User: The target is a signal transduction histidine kinase dimerisation/phosphoacceptor domain-containing protein from Desulfosarcina.

Target sequence: MVPEATKALSEKQVVTHEFVNSLTSVRSLSALLADYPGLDAGDRNRFINIVRDETERLVRLMDRLNVVTETTA

Starting nanobody, numbered sequentially: EVQLVESGGGVVQPGRSLRLSCAASGFPLSLSFMHWVRQAPGKGLEWIGNINSRDLIIYNPSLKSLVTISRDDSTNTLYLQMNSLRAEDTAIYYCAREEPFDIGSYYWGKGTLVTVSS

Co-folded model of the target and the binder:
Amino acid sequence: MVPEATKALSEKQVVTHEFVNSLTSVRSLSALLADYPGLDAGDRNRFINIVRDETERLVRLMDRLNVVTETTA
Amino acid sequence: EVQLVESGGGVVQPGRSLRLSCAASGFPLSLSFMHWVRQAPGKGLEWIGNINSRDLIIYNPSLKSLVTISRDDSTNTLYLQMNSLRAEDTAIYYCAREEPFDIGSYYWGKGTLVTVSS
Repeated sequence: MVPEATKALSEKQVVTHEFVNSLTSVRSLSALLADYPGLDAGDRNRFINIVRDETERLVRLMDRLNVVTETTA
Repeated sequence: EVQLVESGGGVVQPGRSLRLSCAASGFPLSLSFMHWVRQAPGKGLEWIGNINSRDLIIYNPSLKSLVTISRDDSTNTLYLQMNSLRAEDTAIYYCAREEPFDIGSYYWGKGTLVTVSS
């Protein structure tokens, strides 16, 4: 049981997974907003606010990804 | 290897509640984007809701008053709580993992049958 010595994997992979998770949420909510034009105003506003929040998270995750990838090699 | 095993289905009377489990192995649910989906006899797939790695939960608006999704990271198990069941809720219920680097592709569980019958 000798794993390969270097596992510099998890931070970059974790950030990438978080990015994909937020992107998938945005895609899912965008589809709901398009497919349910009869949503009541409360639900529609809630979904829009979540899209805004997740989009801002994507920006922060891009910043984290840049830091991780710009670490001296 | 990745595995998803649903359980908790069975025959229940109308008006009752039921909690389904989806036991995951081979990957951490805490990093995953998961869905619950169902298929009634003779019908297509109906999406119930999803949960992301940060417990952001989105429900199908048509079902939001009837269902609750939750996740227990210590047991790597996803749950679907269903309330006030009706005959039209009879279906095979599946959990699914959205592939992390192939969005729109899913790893499906085997399904668990729920029959709502008087």

Every structure and outcome here is a computed prediction, with nothing measured in a lab.

Evaluate the effect of F33L/I58L on the binder's predicted affinity for the target.

Reply: Predicted affinity decreases. In CDR1, Phe33 rests against target Asn21, Thr24 and Ser25, whereas Leu33 packs against Thr24 and makes a backbone hydrogen bond to Asn21. In CDR2, either side chain at 58 touches target Leu29. The loss comes despite new contacts elsewhere and cannot be assigned to one substitution. The starting design remains the template, the best so far.

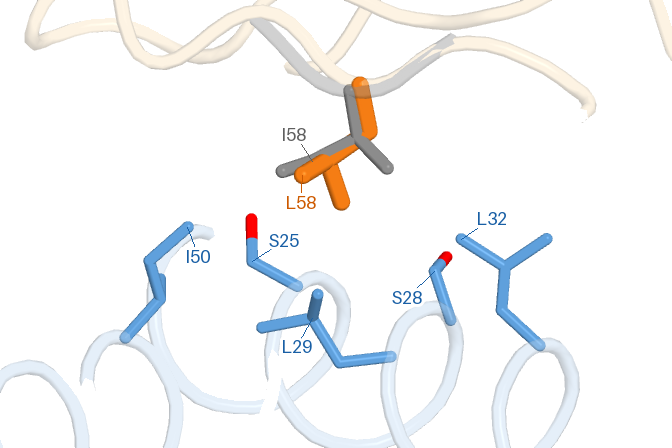
I58L, with the old side chain gray, the new one orange, and target residues including Ser25, Leu29 and Leu32 blue. Throughout, dashed lines are the polar contacts of just the one model drawn; the text counts only contacts that most of the models share.

User: Weaker or stronger in the model: the binder with N52T?

Reply: Much weaker, as modelled. Asn52 in CDR2 hydrogen-bonds to target Ser25, and with threonine the binder has no reliable placement. The shorter, branched side chain may fit this spot poorly. Asn52 stays.

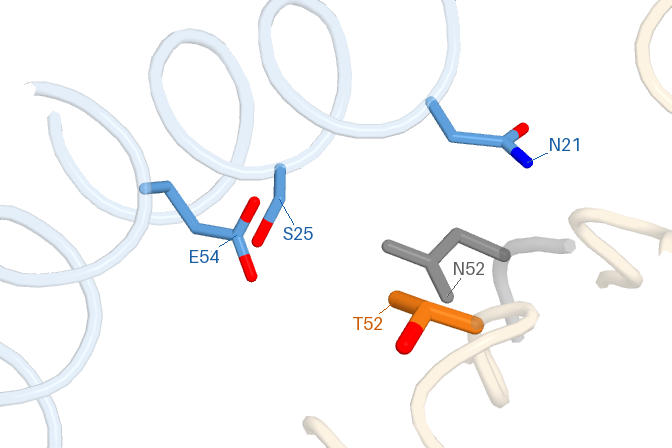
N52T beside target Asn21, Ser25 and Glu54.

User: Is F33V predicted to make this binder stickier to the target?

Reply: Yes, it is predicted to be stickier. Val33 keeps phenylalanine's contacts with target Asn21 and Thr24 but gives up Ser25. Binder Ile58 now reaches that serine, and binder Pro61 gains target Leu32. Removing the ring plausibly lets neighbouring residues settle against the helix. This becomes the template.

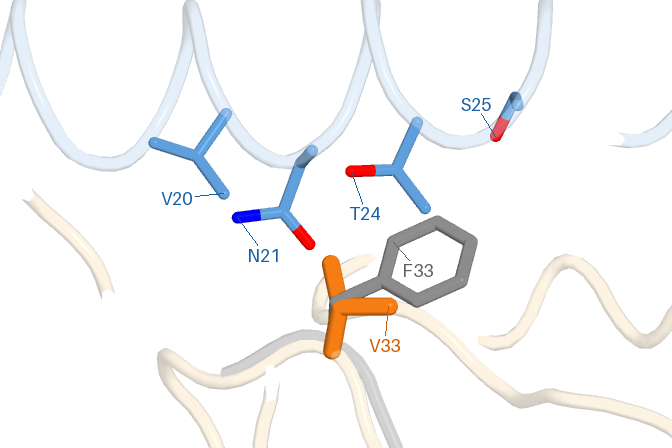
F33V with target Val20, Asn21, Thr24 and Ser25.

User: Evaluate the effect of L31I/F101Y on predicted affinity.

Reply: Predicted affinity increases. Ile31 in CDR1 retains leucine's backbone hydrogen bond to target Asn21 and adds packing against His17. In CDR3, Tyr101 lies against target Thr16, as Phe101 does. Isoleucine's shape may suit the histidine ring, though this step does not separate the substitutions. Both enter the template.

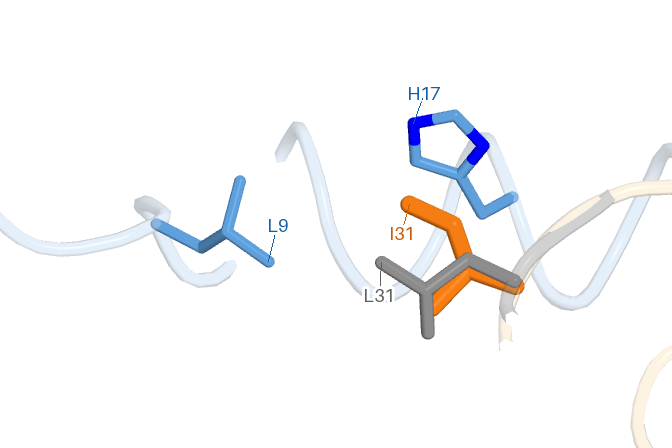
L31I near target Leu9 and His17.

User: Is the binder with I58T/G104M expected to be weaker or stronger?

Reply: Binding is expected to be far weaker. Binder Ile58 touches target Ser25 and Leu29, while Thr58 keeps only Leu29. In CDR3, Met104 leans on target Arg27, which Gly104 only grazes. Lost hydrophobic packing or lost glycine flexibility could be responsible. Neither substitution is kept.

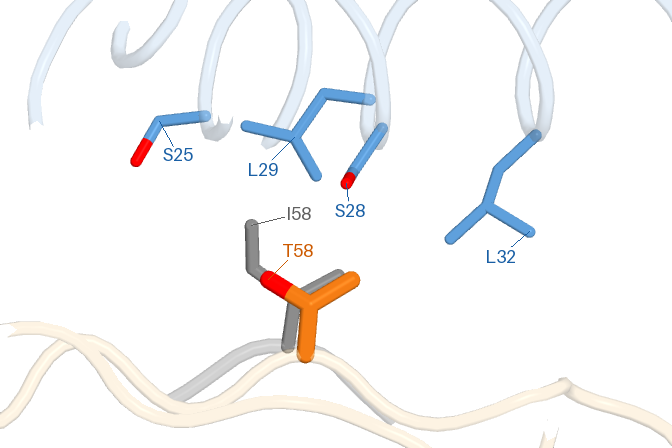
I58T among target Ser25, Ser28, Leu29 and Leu32.

User: Does S32N make the modelled binder stickier?

Reply: No, about equally sticky in the model. Ser32 in CDR1 just brushes target Asn21, and Asn32 brushes His17 as well. Binder Ile31 gains a backbone hydrogen bond to that histidine without evident benefit. The template keeps Ser32.

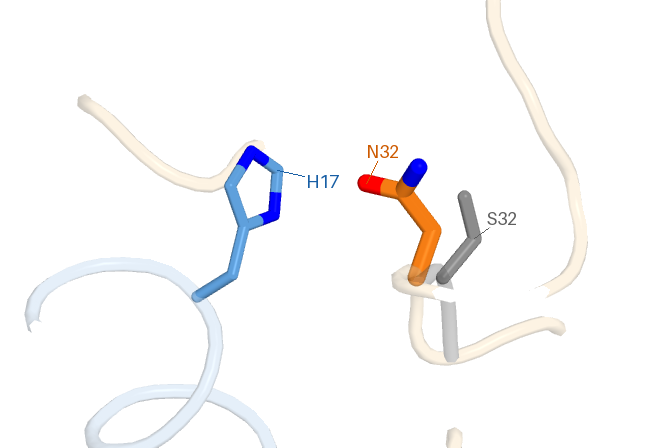
S32N next to target His17.

User: Evaluate what N52A does to computed affinity.

Reply: Computed affinity decreases. Binder Ala52 still touches target Asn21, but a methyl group cannot replace asparagine's hydrogen bond to Ser25. Binder Ser53 and Arg54 also lose hydrogen bonds to target Asn21 and Ser22, respectively, suggesting that Asn52 helps organize CDR2. It stays in the template.

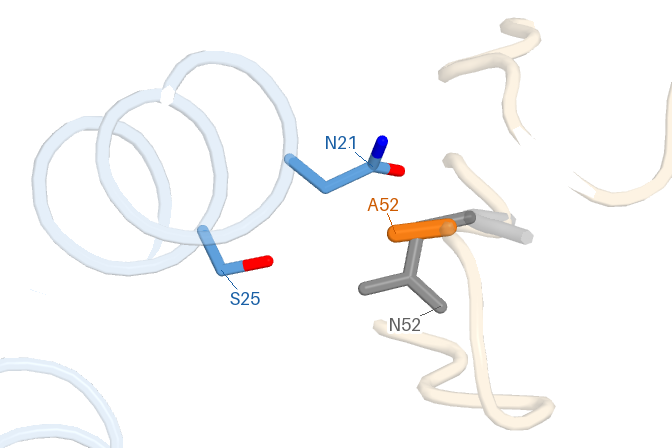
N52A alongside target Asn21 and Ser25.

User: Weaker or stronger, by prediction: the binder with P28T/Y106A?

Reply: Neither, as predicted binding is about the same. Position 28 in CDR1 and position 106 in CDR3 make no consistent target contact before or after, which may explain the tolerance. Binder Glu98 picks up packing against target Thr24, but the template is unchanged.

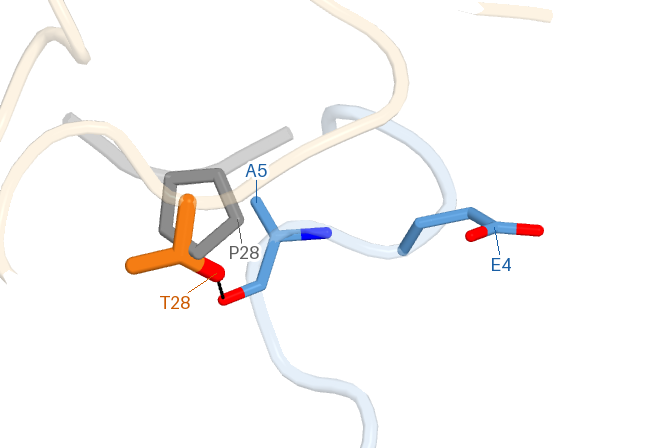
P28T shown with target Glu4 and Ala5.

User: Is H35F/R54I expected to make the binder stickier?

Reply: No, it is expected to be much less sticky. His35 in CDR1 hardly reaches target Thr24. Arg54 in CDR2 hydrogen-bonds to target Ser22, forms a salt bridge with target Glu54 and lies against target Arg57 despite their like charges. The variant cannot be placed with confidence, so lost polar contacts or crowding by phenylalanine are only possibilities. Both substitutions are dropped.

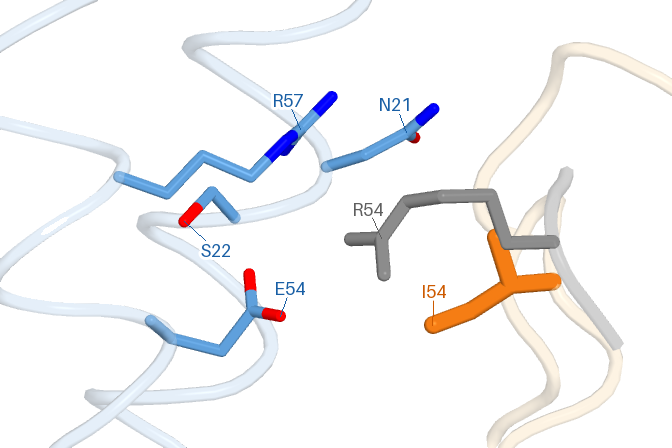
R54I with target Asn21, Ser22, Glu54 and Arg57.

User: Evaluate the effect of R54K on modelled affinity.

Reply: Modelled affinity decreases. Lysine keeps the positive charge, yet it loses the bonds to target Ser22 and Glu54 and only skims Arg57. Charge alone seems insufficient, and arginine's longer reach and flat end may matter. Binder Arg54 stays.

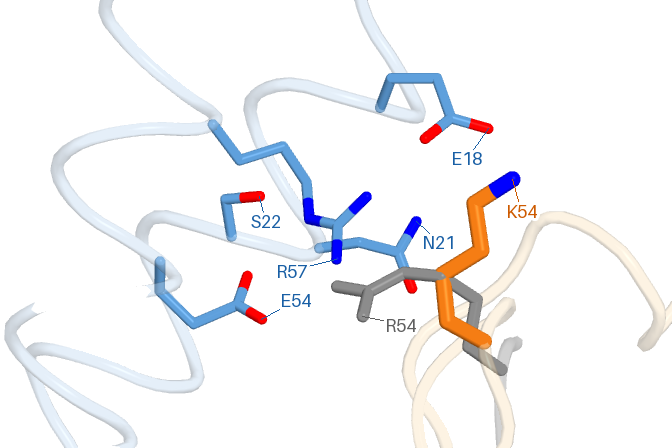
R54K near target Ser22, Glu54 and Arg57.

User: Does the model make binding weaker or stronger with I31L/Y101D?

Reply: Weaker, in the model. Back at leucine, binder position 31 trades its packing on target His17 and backbone bond to Asn21 for glancing contacts. The short, charged Asp101 loses tyrosine's hold on target Thr16, and binder Val33 loses a contact with target Val20. Either substitution could contribute, and neither carries forward.

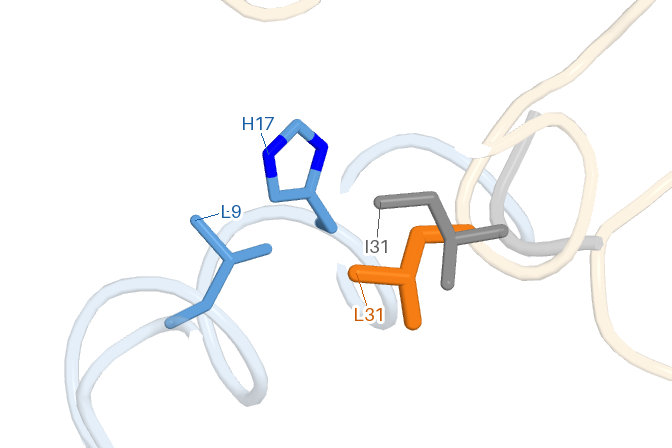
I31L beside target Leu9 and His17.

User: Does N52R/I103L make the binder stickier, by prediction?

Reply: No, it is predicted to be far less sticky. Binder Arg52 keeps asparagine's contacts with target Asn21 and Ser25 and adds a salt bridge to target Glu54. In CDR3, Leu103 touches target Leu23 as well as isoleucine's partner, Val20. However, Arg52 sits near the positive target Arg57, and binder Arg54 loses its bond to target Ser22. Repulsion may contribute, but with further gains elsewhere, the contacts do not readily explain so large a drop. The template stands.

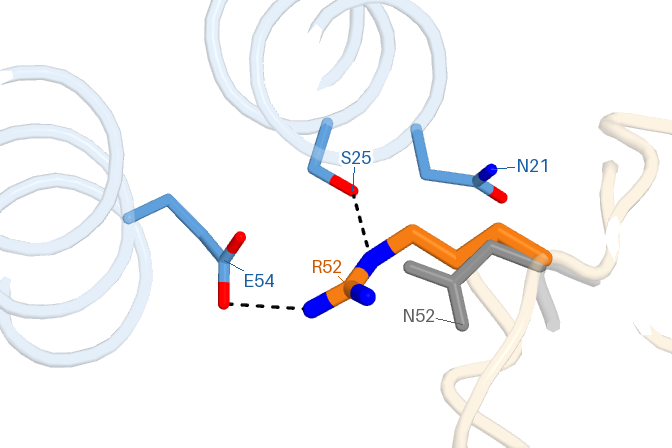
N52R with target Asn21, Ser25 and Glu54.

User: Evaluate how I31Q/P100H affects predicted affinity.

Reply: Predicted affinity decreases sharply. Ile31 in CDR1 and Pro100 in CDR3 both press against target His17, while their polar replacements make only faint contact. The backbone bond from 31 to target Asn21 also disappears. The target histidine may prefer compact nonpolar neighbours, and the template keeps both.

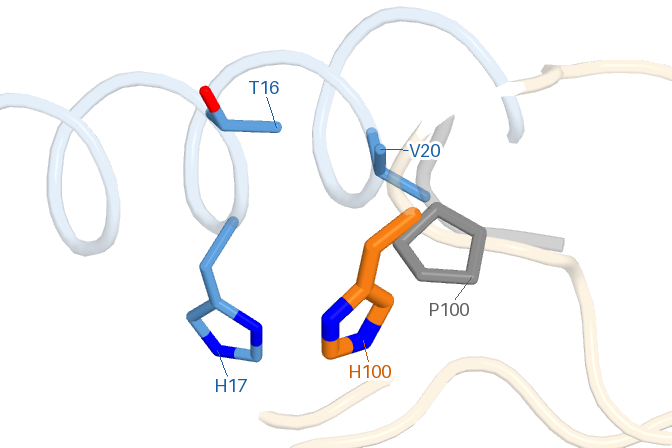
P100H near target Thr16, His17 and Val20.

User: Weaker or stronger, as computed: the binder with S53Y/I58P?

Reply: Computed binding is much weaker. Binder Ser53 hydrogen-bonds to target Asn21 through both backbone and side chain, and binder Ile58 covers target Ser25 and Leu29. No trustworthy arrangement emerges for the variant. Tyrosine might crowd the site, or proline might distort the CDR2 backbone. The pair is discarded.

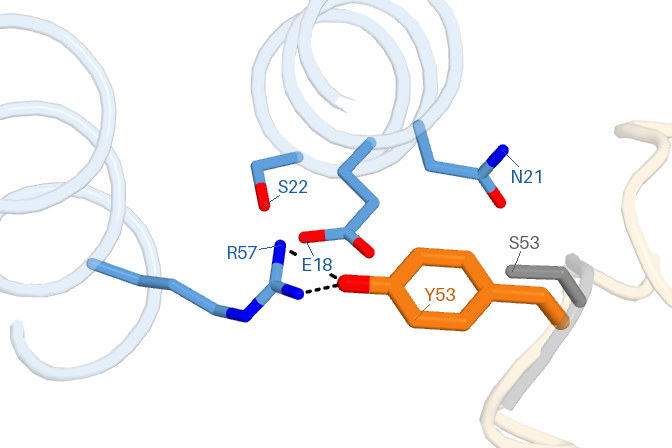
S53Y among target Glu18, Asn21, Ser22 and Arg57.

User: Is V33Y predicted to make the binder stickier?

Reply: No, much less sticky, by prediction. Binder Tyr33 keeps target Asn21 and Thr24 and gains packing and a hydrogen bond at Ser25, but loses Val20. Binder Asn52 and Ile58 also stop packing against target Asn21 and Ser25, respectively. As with phenylalanine, the ring appears to displace its neighbours. Val33 stays.

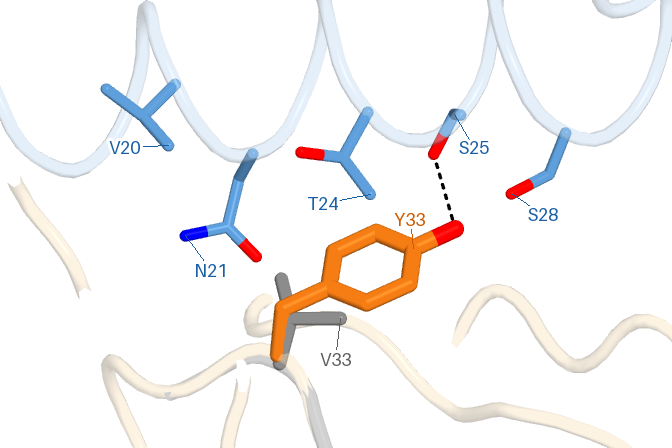
V33Y beside target Val20, Asn21, Thr24 and Ser25.

User: Evaluate the effect of R54Y on expected affinity.

Reply: There is no discernible effect on expected affinity. Binder Tyr54 gives up the salt bridge and the bond to target Ser22, but it hydrogen-bonds to target Glu54 and lies against both that residue and target Arg57. A flat, neutral side chain may compensate by packing without charge repulsion. The template retains Arg54.

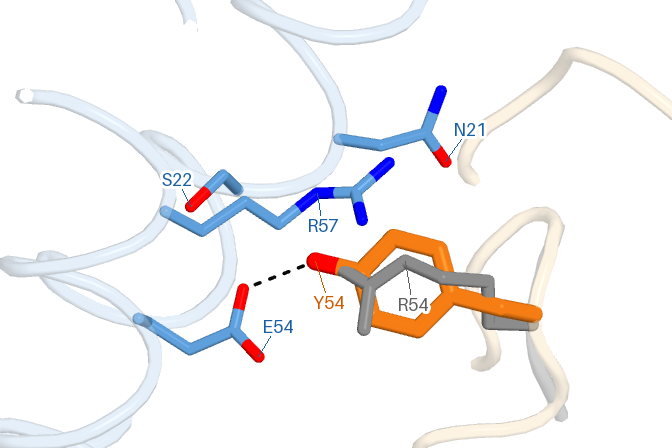
R54Y alongside target Ser22, Glu54 and Arg57.

User: Weaker or stronger in the model: the binder with I103Y?

Reply: Stronger, as modelled. Binder Ile103 packs only against target Val20, whereas Tyr103 spans Val20, Leu23 and Arg27. It also hydrogen-bonds to target Arg27 and to the backbone and side chain of Thr24, while binder Tyr106 gains a bond to the same arginine. A ring tipped with a hydroxyl seems well matched to this partly hydrophobic, partly polar patch. This step gives the new template.

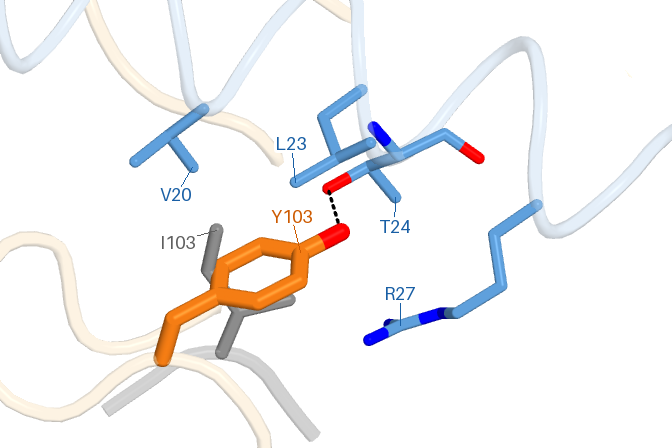
I103Y with target Val20, Leu23, Thr24 and Arg27.

User: Does V33W make the modelled binder stickier?

Reply: No, far less sticky in the model. Binder Val33 nestles against target Val20, Asn21 and Thr24, and with tryptophan the complex has no dependable geometry. Excess bulk is the likely cause, consistent with the other rings at this position. The substitution is rejected.

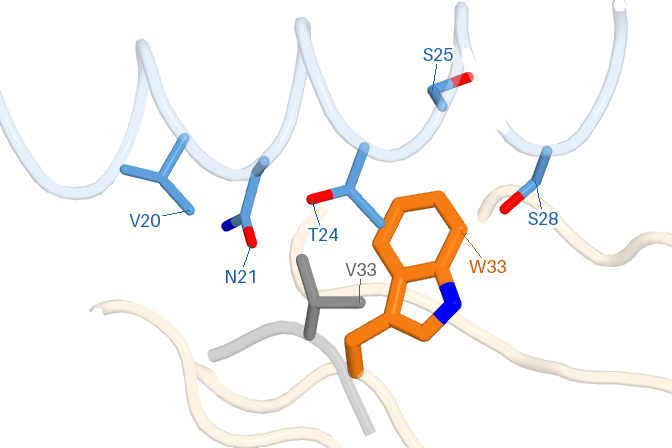
V33W near target Val20, Asn21, Thr24 and Ser25.

User: Which design is best overall?

Reply: The template carrying L31I/F33V/F101Y/I103Y, which is predicted to bind far better than the start and has a confidently modelled interface.

Final sequence: EVQLVESGGGVVQPGRSLRLSCAASGFPLSISVMHWVRQAPGKGLEWIGNINSRDLIIYNPSLKSLVTISRDDSTNTLYLQMNSLRAEDTAIYYCAREEPYDYGSYYWGKGTLVTVSS

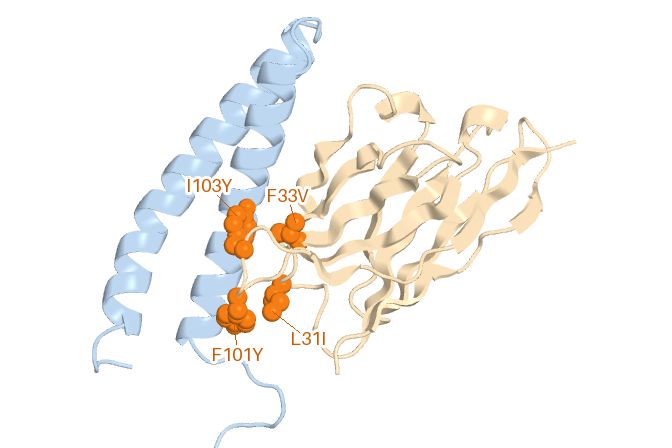
The final complex, with the target pale blue, the binder pale orange and side chains that differ from the start as orange spheres.

User: What does this target want from a binder?

Reply: The predictions favor a close fit along the target helix from Thr16 to Leu32. The clearest gains come from a compact valine at binder position 33 and a tyrosine at 103 that both packs and hydrogen-bonds. Binder Ile31 and Tyr101, favored as a pair, join Pro100 in covering target His17 and Thr16.

In CDR2, the predictions favor the small amide of Asn52 facing target Ser25, and a long, flat hydrogen-bonding side chain at 54, either arginine or tyrosine. Binder Ser53 supplies polar contacts and Ile58 hydrophobic packing, though neither is varied alone. Binder Trp47, Asn50, Leu56, Asn60, Pro61 and Lys64 extend the interface, but their preferences are untested.

The predictions argue against aromatic rings at binder position 33, threonine or alanine at 52, and lysine at 54. They also caution against counting on an added hydrogen bond or salt bridge when neighbouring residues lose their own contacts.